# An antibody Fv against a TRASH domain protein

A surface that sets carboxylates beside lysines asks a binder to answer opposite charges within a short distance, while paying for the water it displaces. That was the problem posed by this site on a TRASH domain-containing protein from Ignavibacteria, where an acidic loop adjoins a lysine-bearing helix.

Target sequence: MDSKVEVEKKIEKTEKEIVDNEPVNTFCPVSGEEIDPEITATYNGKTYALCCKSCLKKFNKDPEKYVSKLSEDGKSLKKNIQQ

Starting Fv: VH: EVQLQQSGAELARPGASVKLSCKASGYTFTKHFIQWVKQRPGQGLEWIGAIFPGYGNTRYIQNFKGKATLTADKSSSTAYMQLSSLASEDSAVYYCARLLLFASVGDRAYWGQGTSVTVSS VL: DIVMTQSPASLSMAIGEKVTIRCITSTDIDNDLNWYQQKPGEPPKLLISEATYLLPGVPSRFSSSGYGTDFVFTIENMLSEDVADYYCLQDYDRPYTFGGGTKLEIK

In silico complex, binder last:
Amino acid sequence: MDSKVEVEKKIEKTEKEIVDNEPVNTFCPVSGEEIDPEITATYNGKTYALCCKSCLKKFNKDPEKYVSKLSEDGKSLKKNIQQ
Amino acid sequence: EVQLQQSGAELARPGASVKLSCKASGYTFTKHFIQWVKQRPGQGLEWIGAIFPGYGNTRYIQNFKGKATLTADKSSSTAYMQLSSLASEDSAVYYCARLLLFASVGDRAYWGQGTSVTVSS
Amino acid sequence: DIVMTQSPASLSMAIGEKVTIRCITSTDIDNDLNWYQQKPGEPPKLLISEATYLLPGVPSRFSSSGYGTDFVFTIENMLSEDVADYYCLQDYDRPYTFGGGTKLEIK
Repeated sequence: MDSKVEVEKKIEKTEKEIVDNEPVNTFCPVSGEEIDPEITATYNGKTYALCCKSCLKKFNKDPEKYVSKLSEDGKSLKKNIQQ
Repeated sequence: EVQLQQSGAELARPGASVKLSCKASGYTFTKHFIQWVKQRPGQGLEWIGAIFPGYGNTRYIQNFKGKATLTADKSSSTAYMQLSSLASEDSAVYYCARLLLFASVGDRAYWGQGTSVTVSS
Repeated sequence: DIVMTQSPASLSMAIGEKVTIRCITSTDIDNDLNWYQQKPGEPPKLLISEATYLLPGVPSRFSSSGYGTDFVFTIENMLSEDVADYYCLQDYDRPYTFGGGTKLEIK
């Protein structure tokens, strides 16, 4: 058994963390558009949603760049200061 | 194993409605769009629309707005498409599908077997 | 909506010949282009995704190239089992759209 109960609890915890990690944002950190809930990425233990496959590709190349653009509550983008 | 099992063939009269079902298994139903596709006999594939069961949000191509209504029942892992005001041009095979995002990282497309709808004129 | 212009609509080829099918998109879709094969009475079968990625189990005589708006699907050395309808599909943005299809037959 090797603690079958313990293994099942670990599996359930992992699955619950994935389910409970709904996207933290409602607007795409790359484009500012409304998210597509199927298009997601995990970064530093949080789930982020993007608006399209193109934005997901950009996010995955440099997640920190785009995560830093989100407001604290994930419902807006911080003001662009350059570029 | 991911499976999409569609309801059986429908025979309907003009002006009636039919409701097609697509029962999903082998994955988390609420985390993926279910797409619907029409194919008339001898014709090409037409994308109708999609539903994300987790939020209930839908997208339709313009030609099917008002014709098709997509719903989902999370408790039974079943997506539905209702076709209203049936006419002869609605006679077709209708597919449900879970389409992929990126095949290169292991995602796959899954298609139901199709449901034939025949509208007798 | 993204319009997909697929050509030719039908094609007759002899066994062993090279098949070429094109798909032109109305706007830039990066590499979000898929190729499906469909035989009578069957649902569509995905052969190629991300413009060039051959799905496992698909024979290497199938290939595709392209990026942006201009995509080409190729079968080297056509076989009788390749008789089918072929469709391109963009999954760049919803609503998703199919090309008009190509009926491939043996000459």

All structures and binding outcomes here were predictions of interface quality, untested by experiment. Numbering is sequential along each chain, without an antibody scheme, and residues lacking a heavy-chain or light-chain label belong to the target.

At the start, heavy-chain His32, Phe33 and Phe52 gathered around Glu38 in the loop, while light-chain Asp32 and Asp91 paired with Lys53 on the helix. Heavy-chain Leu101 spanned both regions. Each variant was made from, and compared with, the best design so far, the incumbent.

## The heavy-chain loops and their light-chain neighbours

When heavy-chain histidine 32 to glutamine, heavy-chain phenylalanine 102 to tryptophan and light-chain aspartate 30 to serine were tested together, the prediction came out level with the incumbent. The glutamine packed against Glu38 without the histidine's hydrogen bond, the indole reached Ile39 in place of Lys57, and the serine bonded to Lys57 where the aspartate had bonded to Ser54. The pose shifted, with gains and losses apparently cancelling.

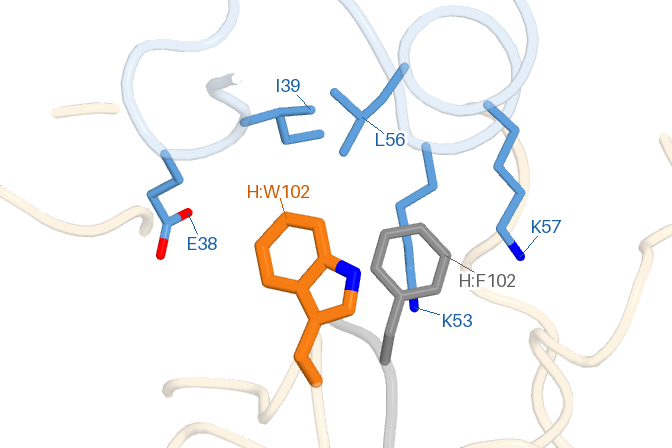
Heavy-chain phenylalanine 102 to tryptophan near Ile39, Lys53 and Leu56, with the old side chain gray, the new one orange and target residues blue. Here and below, any dashes link polar atoms that lie close in one sampled model; the text follows the consensus of the predictions, so the two can differ.

With heavy-chain lysine 31 to arginine, the modelled interaction was undisturbed. A salt bridge to Glu22 gave way to packing against Asn21 and a hydrogen bond to its backbone, seemingly a fair exchange.

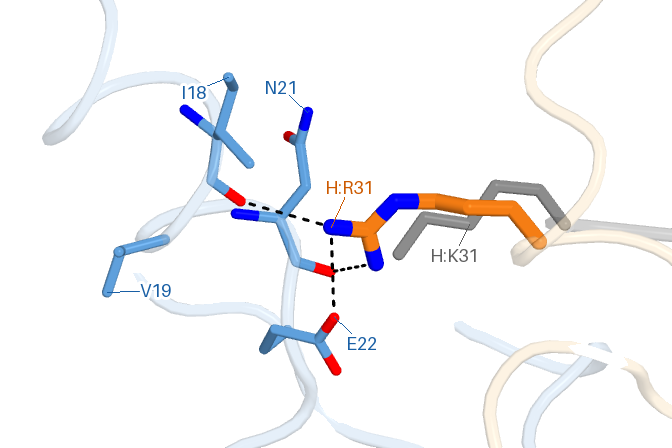
Heavy-chain lysine 31 to arginine beside Asn21 and Glu22.

Next came heavy-chain leucine 99 to asparagine, heavy-chain phenylalanine 102 to isoleucine and light-chain arginine 94 to valine; predicted binding dropped sharply. The complex could not be placed reliably. The leucine had only grazed Glu38, the phenylalanine had lain against the helix, and the arginine had paired with Asp36 and Glu38. Losing those salt bridges was a plausible cause, though no mutation was isolated.

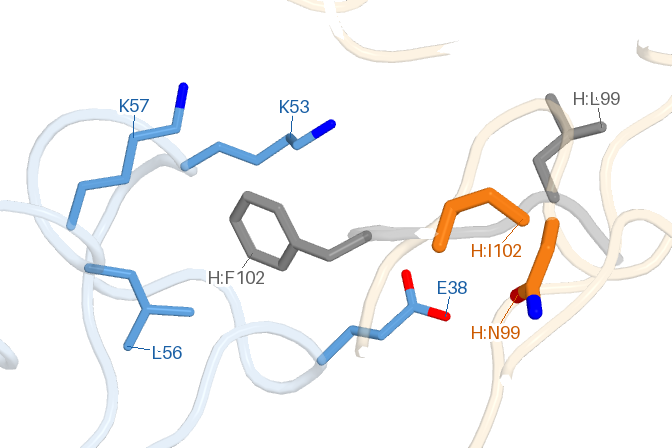
Heavy-chain phenylalanine 102 to isoleucine and leucine 99 to asparagine, overlaid on the earlier pose near Glu38, Lys53 and Leu56.

The variant combining heavy-chain lysine 31 to aspartate, heavy-chain phenylalanine 52 to valine and light-chain aspartate 91 to tyrosine was a far weaker predicted binder than the incumbent. No dependable pose emerged. An acid facing Glu22, reduced cover over Pro37 and a lost salt bridge to Lys53 could each have contributed.

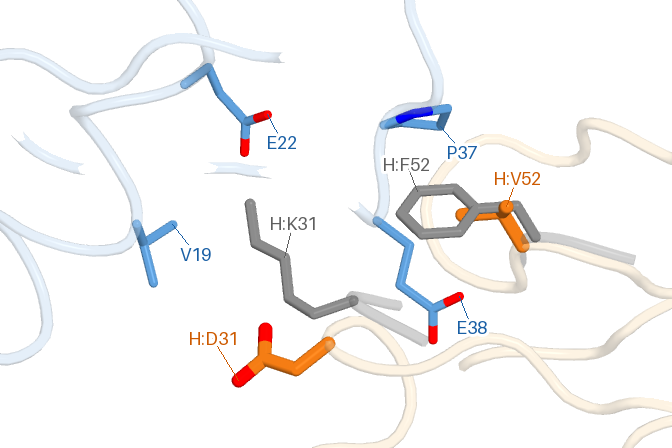
Heavy-chain phenylalanine 52 to valine and lysine 31 to aspartate, overlaid on the earlier pose near Glu22, Pro37 and Glu38.

## Around the lysine-bearing helix

Tested together, heavy-chain glycine 106 to tyrosine, light-chain leucine 55 to methionine and light-chain tyrosine 92 to phenylalanine came out ahead in the prediction, giving a new incumbent. The first two positions had no persistent target contact before or after. Light-chain Tyr92 had merely brushed Cys52 and Ser54, whereas the phenylalanine packed against Ser54 and bonded to it backbone to backbone. Heavy-chain Arg59 also engaged Glu34, although some packing on Glu38 and Lys57 was lost. Better seating may have explained the gain, but the credit belonged to the set.

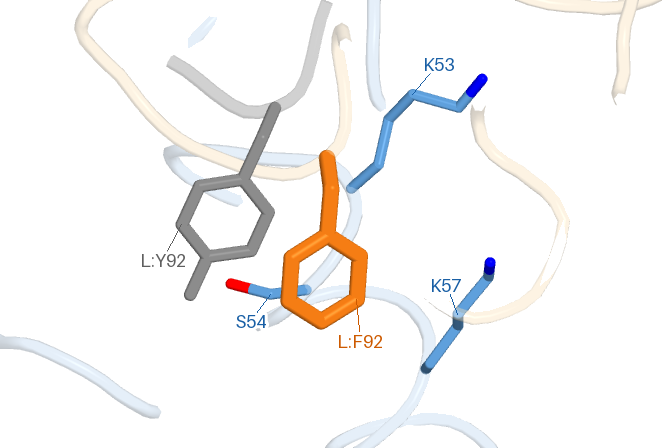
Light-chain tyrosine 92 to phenylalanine beside Lys53, Ser54 and Lys57.

Owing to light-chain glutamate 50 to tyrosine, the computed interaction was severely undermined, leaving no trustworthy pose. The glutamate had scarcely touched Lys53, so direct contact explained little. Its charge may have helped accommodate that lysine, or the ring may have crowded it.

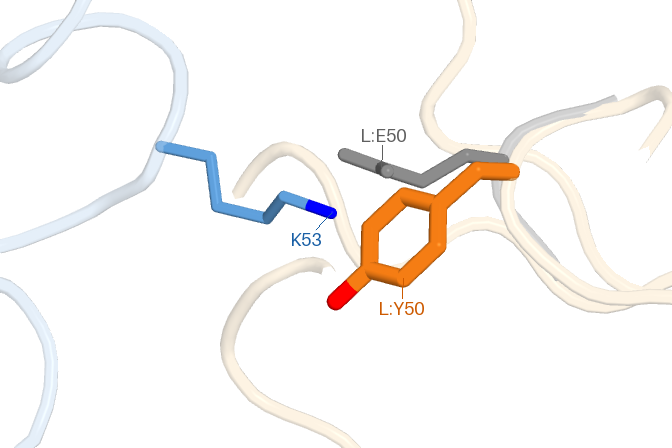
Light-chain glutamate 50 to tyrosine, overlaid on the earlier pose beside Lys53.

Heavy-chain phenylalanine 102 to glutamate was tried, and modelled binding fell steeply. The ring had rested on Lys53 and Leu56; the glutamate found no steady partner, and heavy-chain Leu101 lost Ile39 while regaining Glu38. Nearby lysines were evidently not enough to make an acid welcome, perhaps because it was costly to desolvate so near the acidic loop.

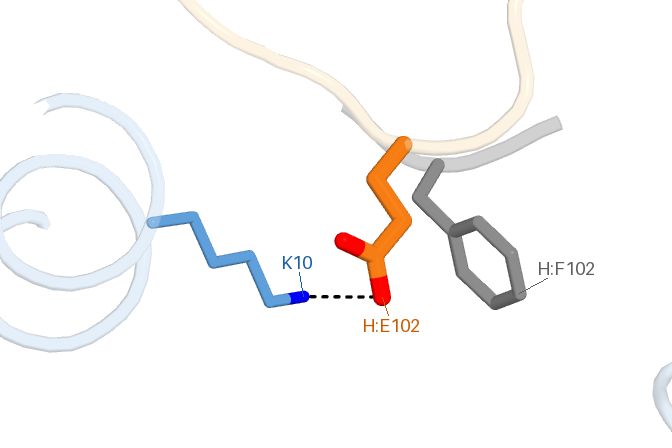
Heavy-chain phenylalanine 102 to glutamate near Lys10, with the old binder overlaid on the new pose.

The light-chain proline 95 to alanine variant, set against the incumbent, was a stronger predicted binder and replaced it. Neither residue held a target contact, so the effect was presumably indirect, perhaps through a less constrained CDR-L3. Heavy-chain Asn57 gained packing on Glu34 and heavy-chain Leu101 on Lys53. Heavy-chain Arg59 traded its Glu34 salt bridge for a bond to the Cys51 backbone, while heavy-chain Phe33 stopped packing against Pro37 and Glu38.

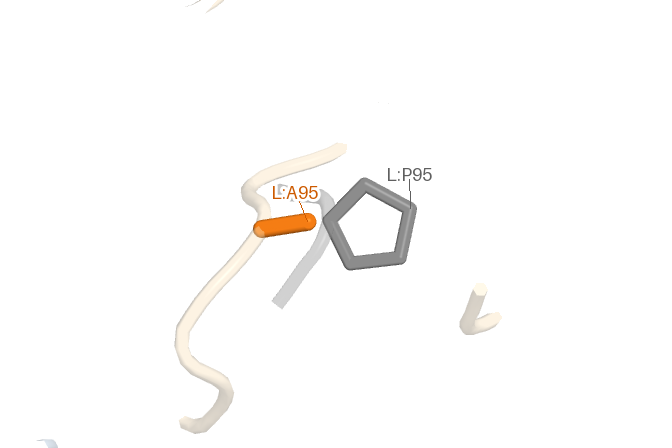
Light-chain proline 95 to alanine, with the old binder overlaid on the new pose and no target residue close enough to draw.

## Where the acidic loop meets the helix

When heavy-chain phenylalanine 33 to glycine was tested, it was predicted to tie with the incumbent. Packing on Asp36 passed to heavy-chain Phe52, and the backbone hydrogen bond to Glu38 survived. The ring thus seemed dispensable.

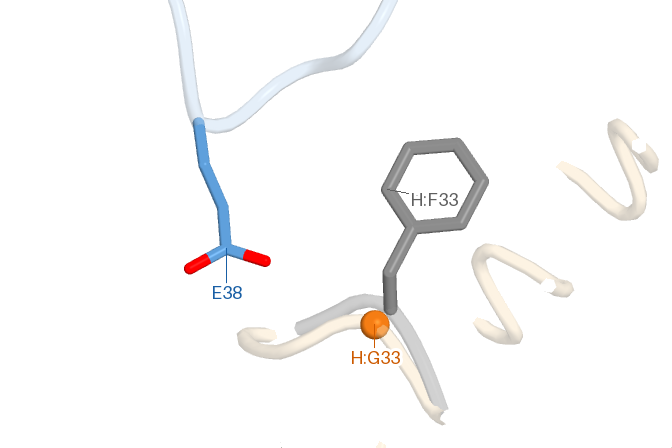
Heavy-chain phenylalanine 33 to glycine beside Glu38, with the old binder overlaid on the new pose.

Heavy-chain leucine 101 to isoleucine, heavy-chain phenylalanine 102 to tryptophan and light-chain proline 56 to alanine together left the predicted interaction much as it was. The isoleucine kept Glu38 and the backbone bond to Lys53 but shed packing on Ile39 and Lys53. The tryptophan held Lys53 and Leu56 without Ile39, and the light-chain position stayed out of contact.

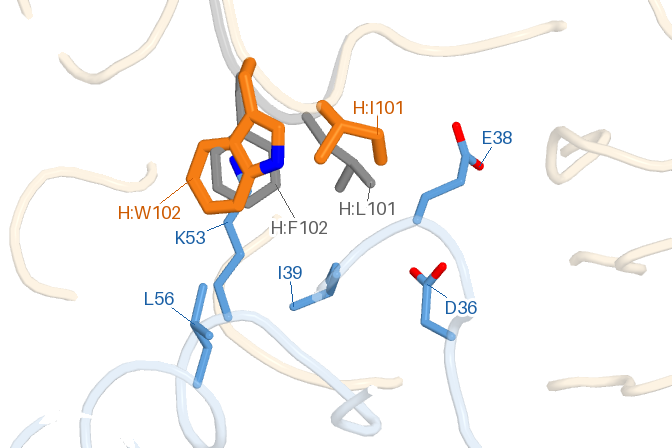
Heavy-chain phenylalanine 102 to tryptophan and leucine 101 to isoleucine near Glu38, Ile39, Lys53 and Leu56.

Light-chain phenylalanine 92 to arginine followed; computed binding held steady. The arginine preserved the Ser54 contacts and added a backbone bond to Lys53, but brought positive charge close to Lys57. Salt bridges from light-chain Asp32 to Lys57 and heavy-chain Lys31 to Glu22 disappeared, possibly offsetting the new bond.

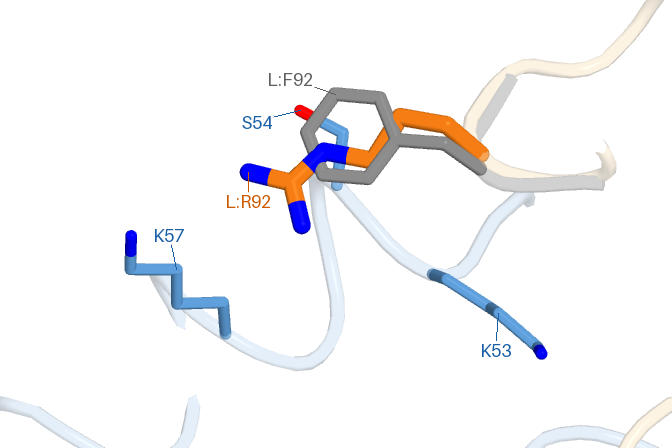
Light-chain phenylalanine 92 to arginine near Lys53, Ser54 and Lys57, with the old binder overlaid on the new pose.

The variant carrying the heavy-chain mutations phenylalanine 52 to tyrosine, leucine 101 to tyrosine and serine 104 to asparagine was predicted to bind about as well as the incumbent. Heavy-chain Tyr52 still covered Pro37, and the asparagine gave up a marginal touch on Lys10. Heavy-chain Tyr101 added hydrogen bonds to Asp36 and Glu38 and kept the backbone bond to Lys53, though not the packing there. The new bonds may only have repaid the cost of displacing water.

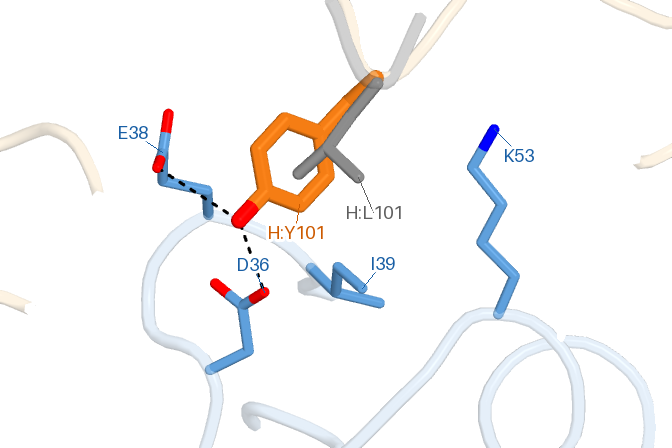
Heavy-chain leucine 101 to tyrosine among Asp36, Glu38, Ile39 and Lys53.

Tested alone, heavy-chain phenylalanine 33 to asparagine came out ahead in the prediction and became the incumbent. Where the ring had leaned on Asp36, the amide hydrogen-bonded to both Asp36 and Glu38, retaining the backbone bond to Glu38. Heavy-chain Arg59 moved from Cys51 to a salt bridge with Asp36, and light-chain Phe92 gained a backbone bond to Lys53, while CDR-H3 lost some packing. Since glycine had only tied, the benefit probably came from offering the carboxylates a compact donor, beyond simply removing bulk.

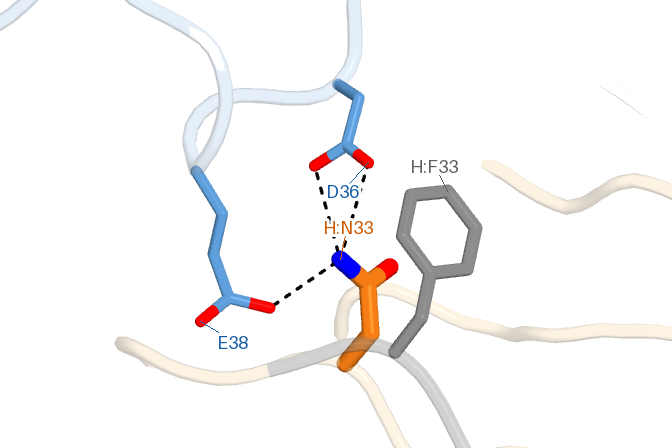
Heavy-chain phenylalanine 33 to asparagine beside Asp36 and Glu38.

## The tip of CDR-H3

After heavy-chain phenylalanine 102 to arginine, the modelled interaction was essentially unchanged. Packing on Lys53 and Leu56 vanished with nothing steady in its place. Glutamate had lost the same packing in an earlier background and fared far worse, suggesting that its negative charge had been the trouble.

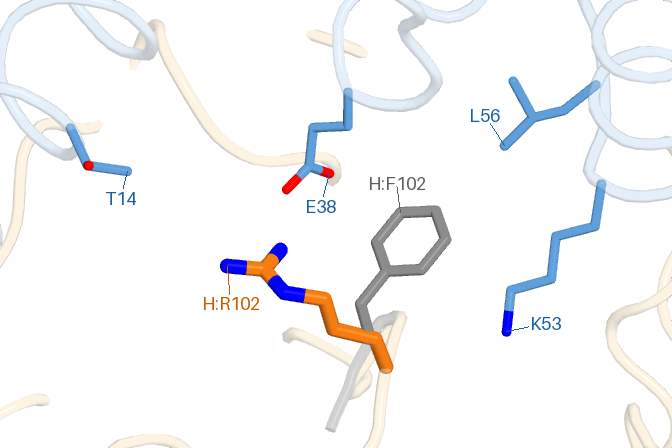
Heavy-chain phenylalanine 102 to arginine near Thr14, Glu38, Lys53 and Leu56.

Heavy-chain phenylalanine 102 to tryptophan was then tried by itself, and predicted binding stayed level. The indole kept Lys53 and Leu56 and added Ile39, while heavy-chain His32 reached Glu15. The extra contacts brought no evident advantage.

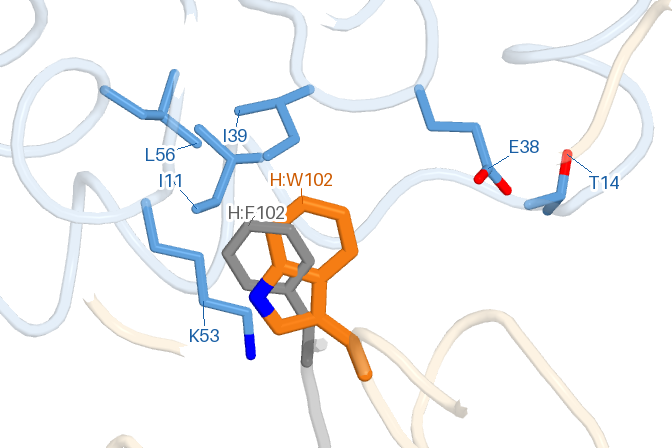
Heavy-chain phenylalanine 102 to tryptophan near Ile39, Lys53 and Leu56.

The heavy-chain leucine 101 to isoleucine variant was computed to be equivalent to the incumbent. It lost Ile39 but retained packing on Glu38 and the backbone bond to Lys53, features shared by every side chain tried there.

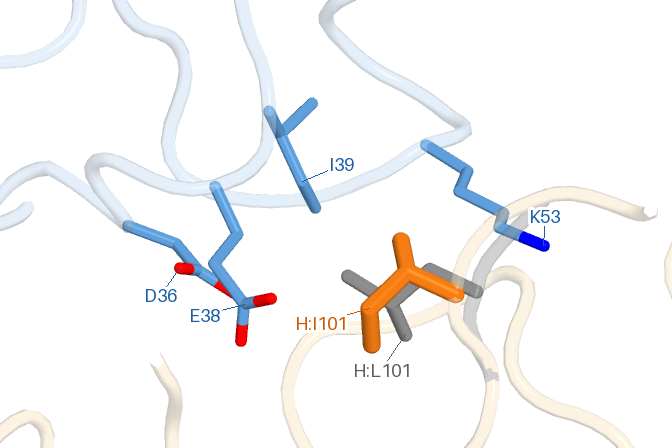
Heavy-chain leucine 101 to isoleucine near Glu38, Ile39 and Lys53.

## CDR-H2 and CDR-L3 along the acidic loop

When the heavy-chain mutations phenylalanine 52 to leucine, threonine 58 to arginine and arginine 59 to tyrosine were tested, the prediction fell behind the incumbent. The leucine held Pro37 but lost Glu38, and the new arginine, like the threonine, only skimmed Glu34. The tyrosine offered nothing in place of the Asp36 salt bridge, and light-chain Phe92 lost its bond to Lys53. Shifting the charge along by one residue apparently failed to replace it, although the leucine could also have been responsible.

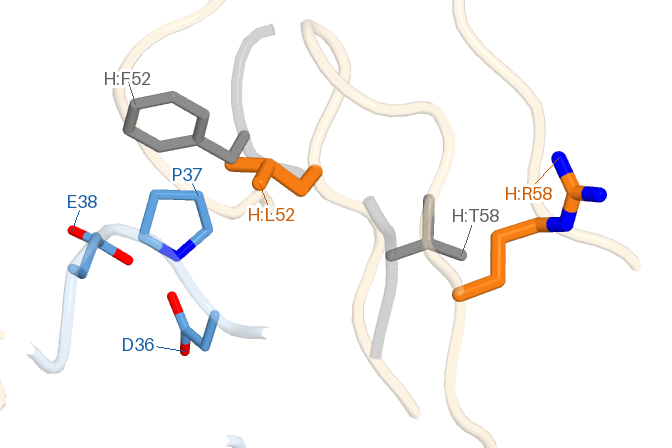
Heavy-chain phenylalanine 52 to leucine and threonine 58 to arginine, shown with Asp36, Pro37 and Glu38.

With light-chain arginine 94 to lysine, the predicted interaction was preserved. The arginine had by then settled against Glu33, Cys51 and Cys52. The lysine lost Cys52 but kept Cys51 and the Glu33 salt bridge, and light-chain Asn31 gained a bond to Lys57. Either cation seemed to serve.

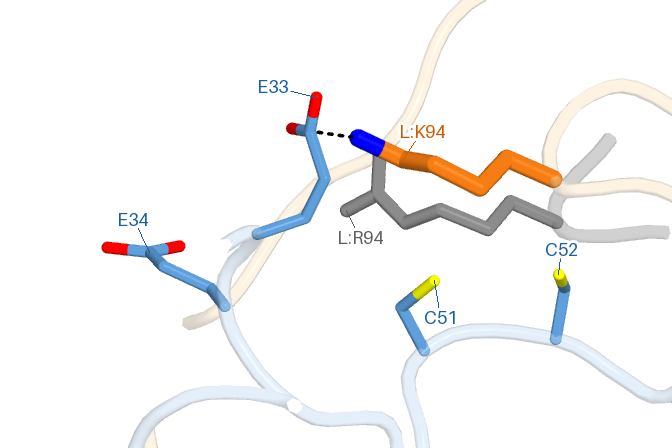
Light-chain arginine 94 to lysine near Glu33, Cys51 and Cys52.

## The whole interface

The best design carried heavy-chain phenylalanine 33 to asparagine and glycine 106 to tyrosine, with light-chain leucine 55 to methionine, tyrosine 92 to phenylalanine and proline 95 to alanine. It was predicted to bind far better than the starting Fv, through a confidently modelled interface.

Final Fv: VH: EVQLQQSGAELARPGASVKLSCKASGYTFTKHNIQWVKQRPGQGLEWIGAIFPGYGNTRYIQNFKGKATLTADKSSSTAYMQLSSLASEDSAVYYCARLLLFASVYDRAYWGQGTSVTVSS VL: DIVMTQSPASLSMAIGEKVTIRCITSTDIDNDLNWYQQKPGEPPKLLISEATYLMPGVPSRFSSSGYGTDFVFTIENMLSEDVADYYCLQDFDRAYTFGGGTKLEIK

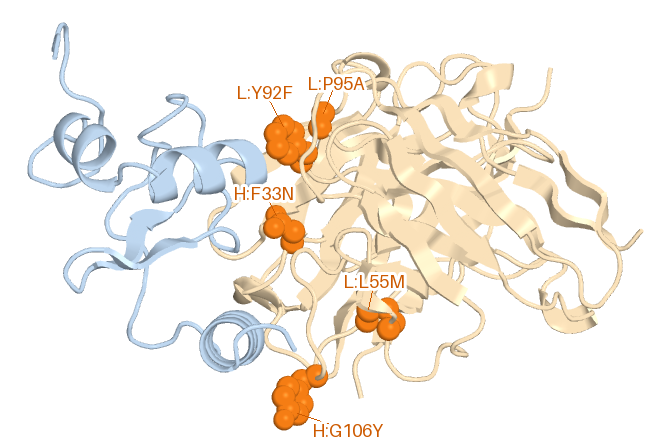
The final complex, with the target pale blue, the binder pale orange and side chains that differ from the start as orange spheres.

Along the acidic loop, the predictions favored donors and cations: a small amide at heavy-chain 33 for Asp36 and Glu38, heavy-chain Arg59 for Asp36, and arginine or lysine at light-chain 94 for Glu33, with an aromatic at heavy-chain 52 over Pro37. At the helix they favored keeping light-chain Asp32, Glu50 and Asp91 around Lys53, with backbone bonds from light-chain 92 and heavy-chain 101. Behind those contacts, alanine was preferred to proline at light-chain 95.

Extra bulk at heavy-chain 101 and 102 was tolerated without reward. The predictions argued against an acid at heavy-chain 102, against tyrosine at light-chain 50 and, less certainly because those mutations came in groups, against stripping the charge from heavy-chain 31 and 59 or light-chain 91 and 94.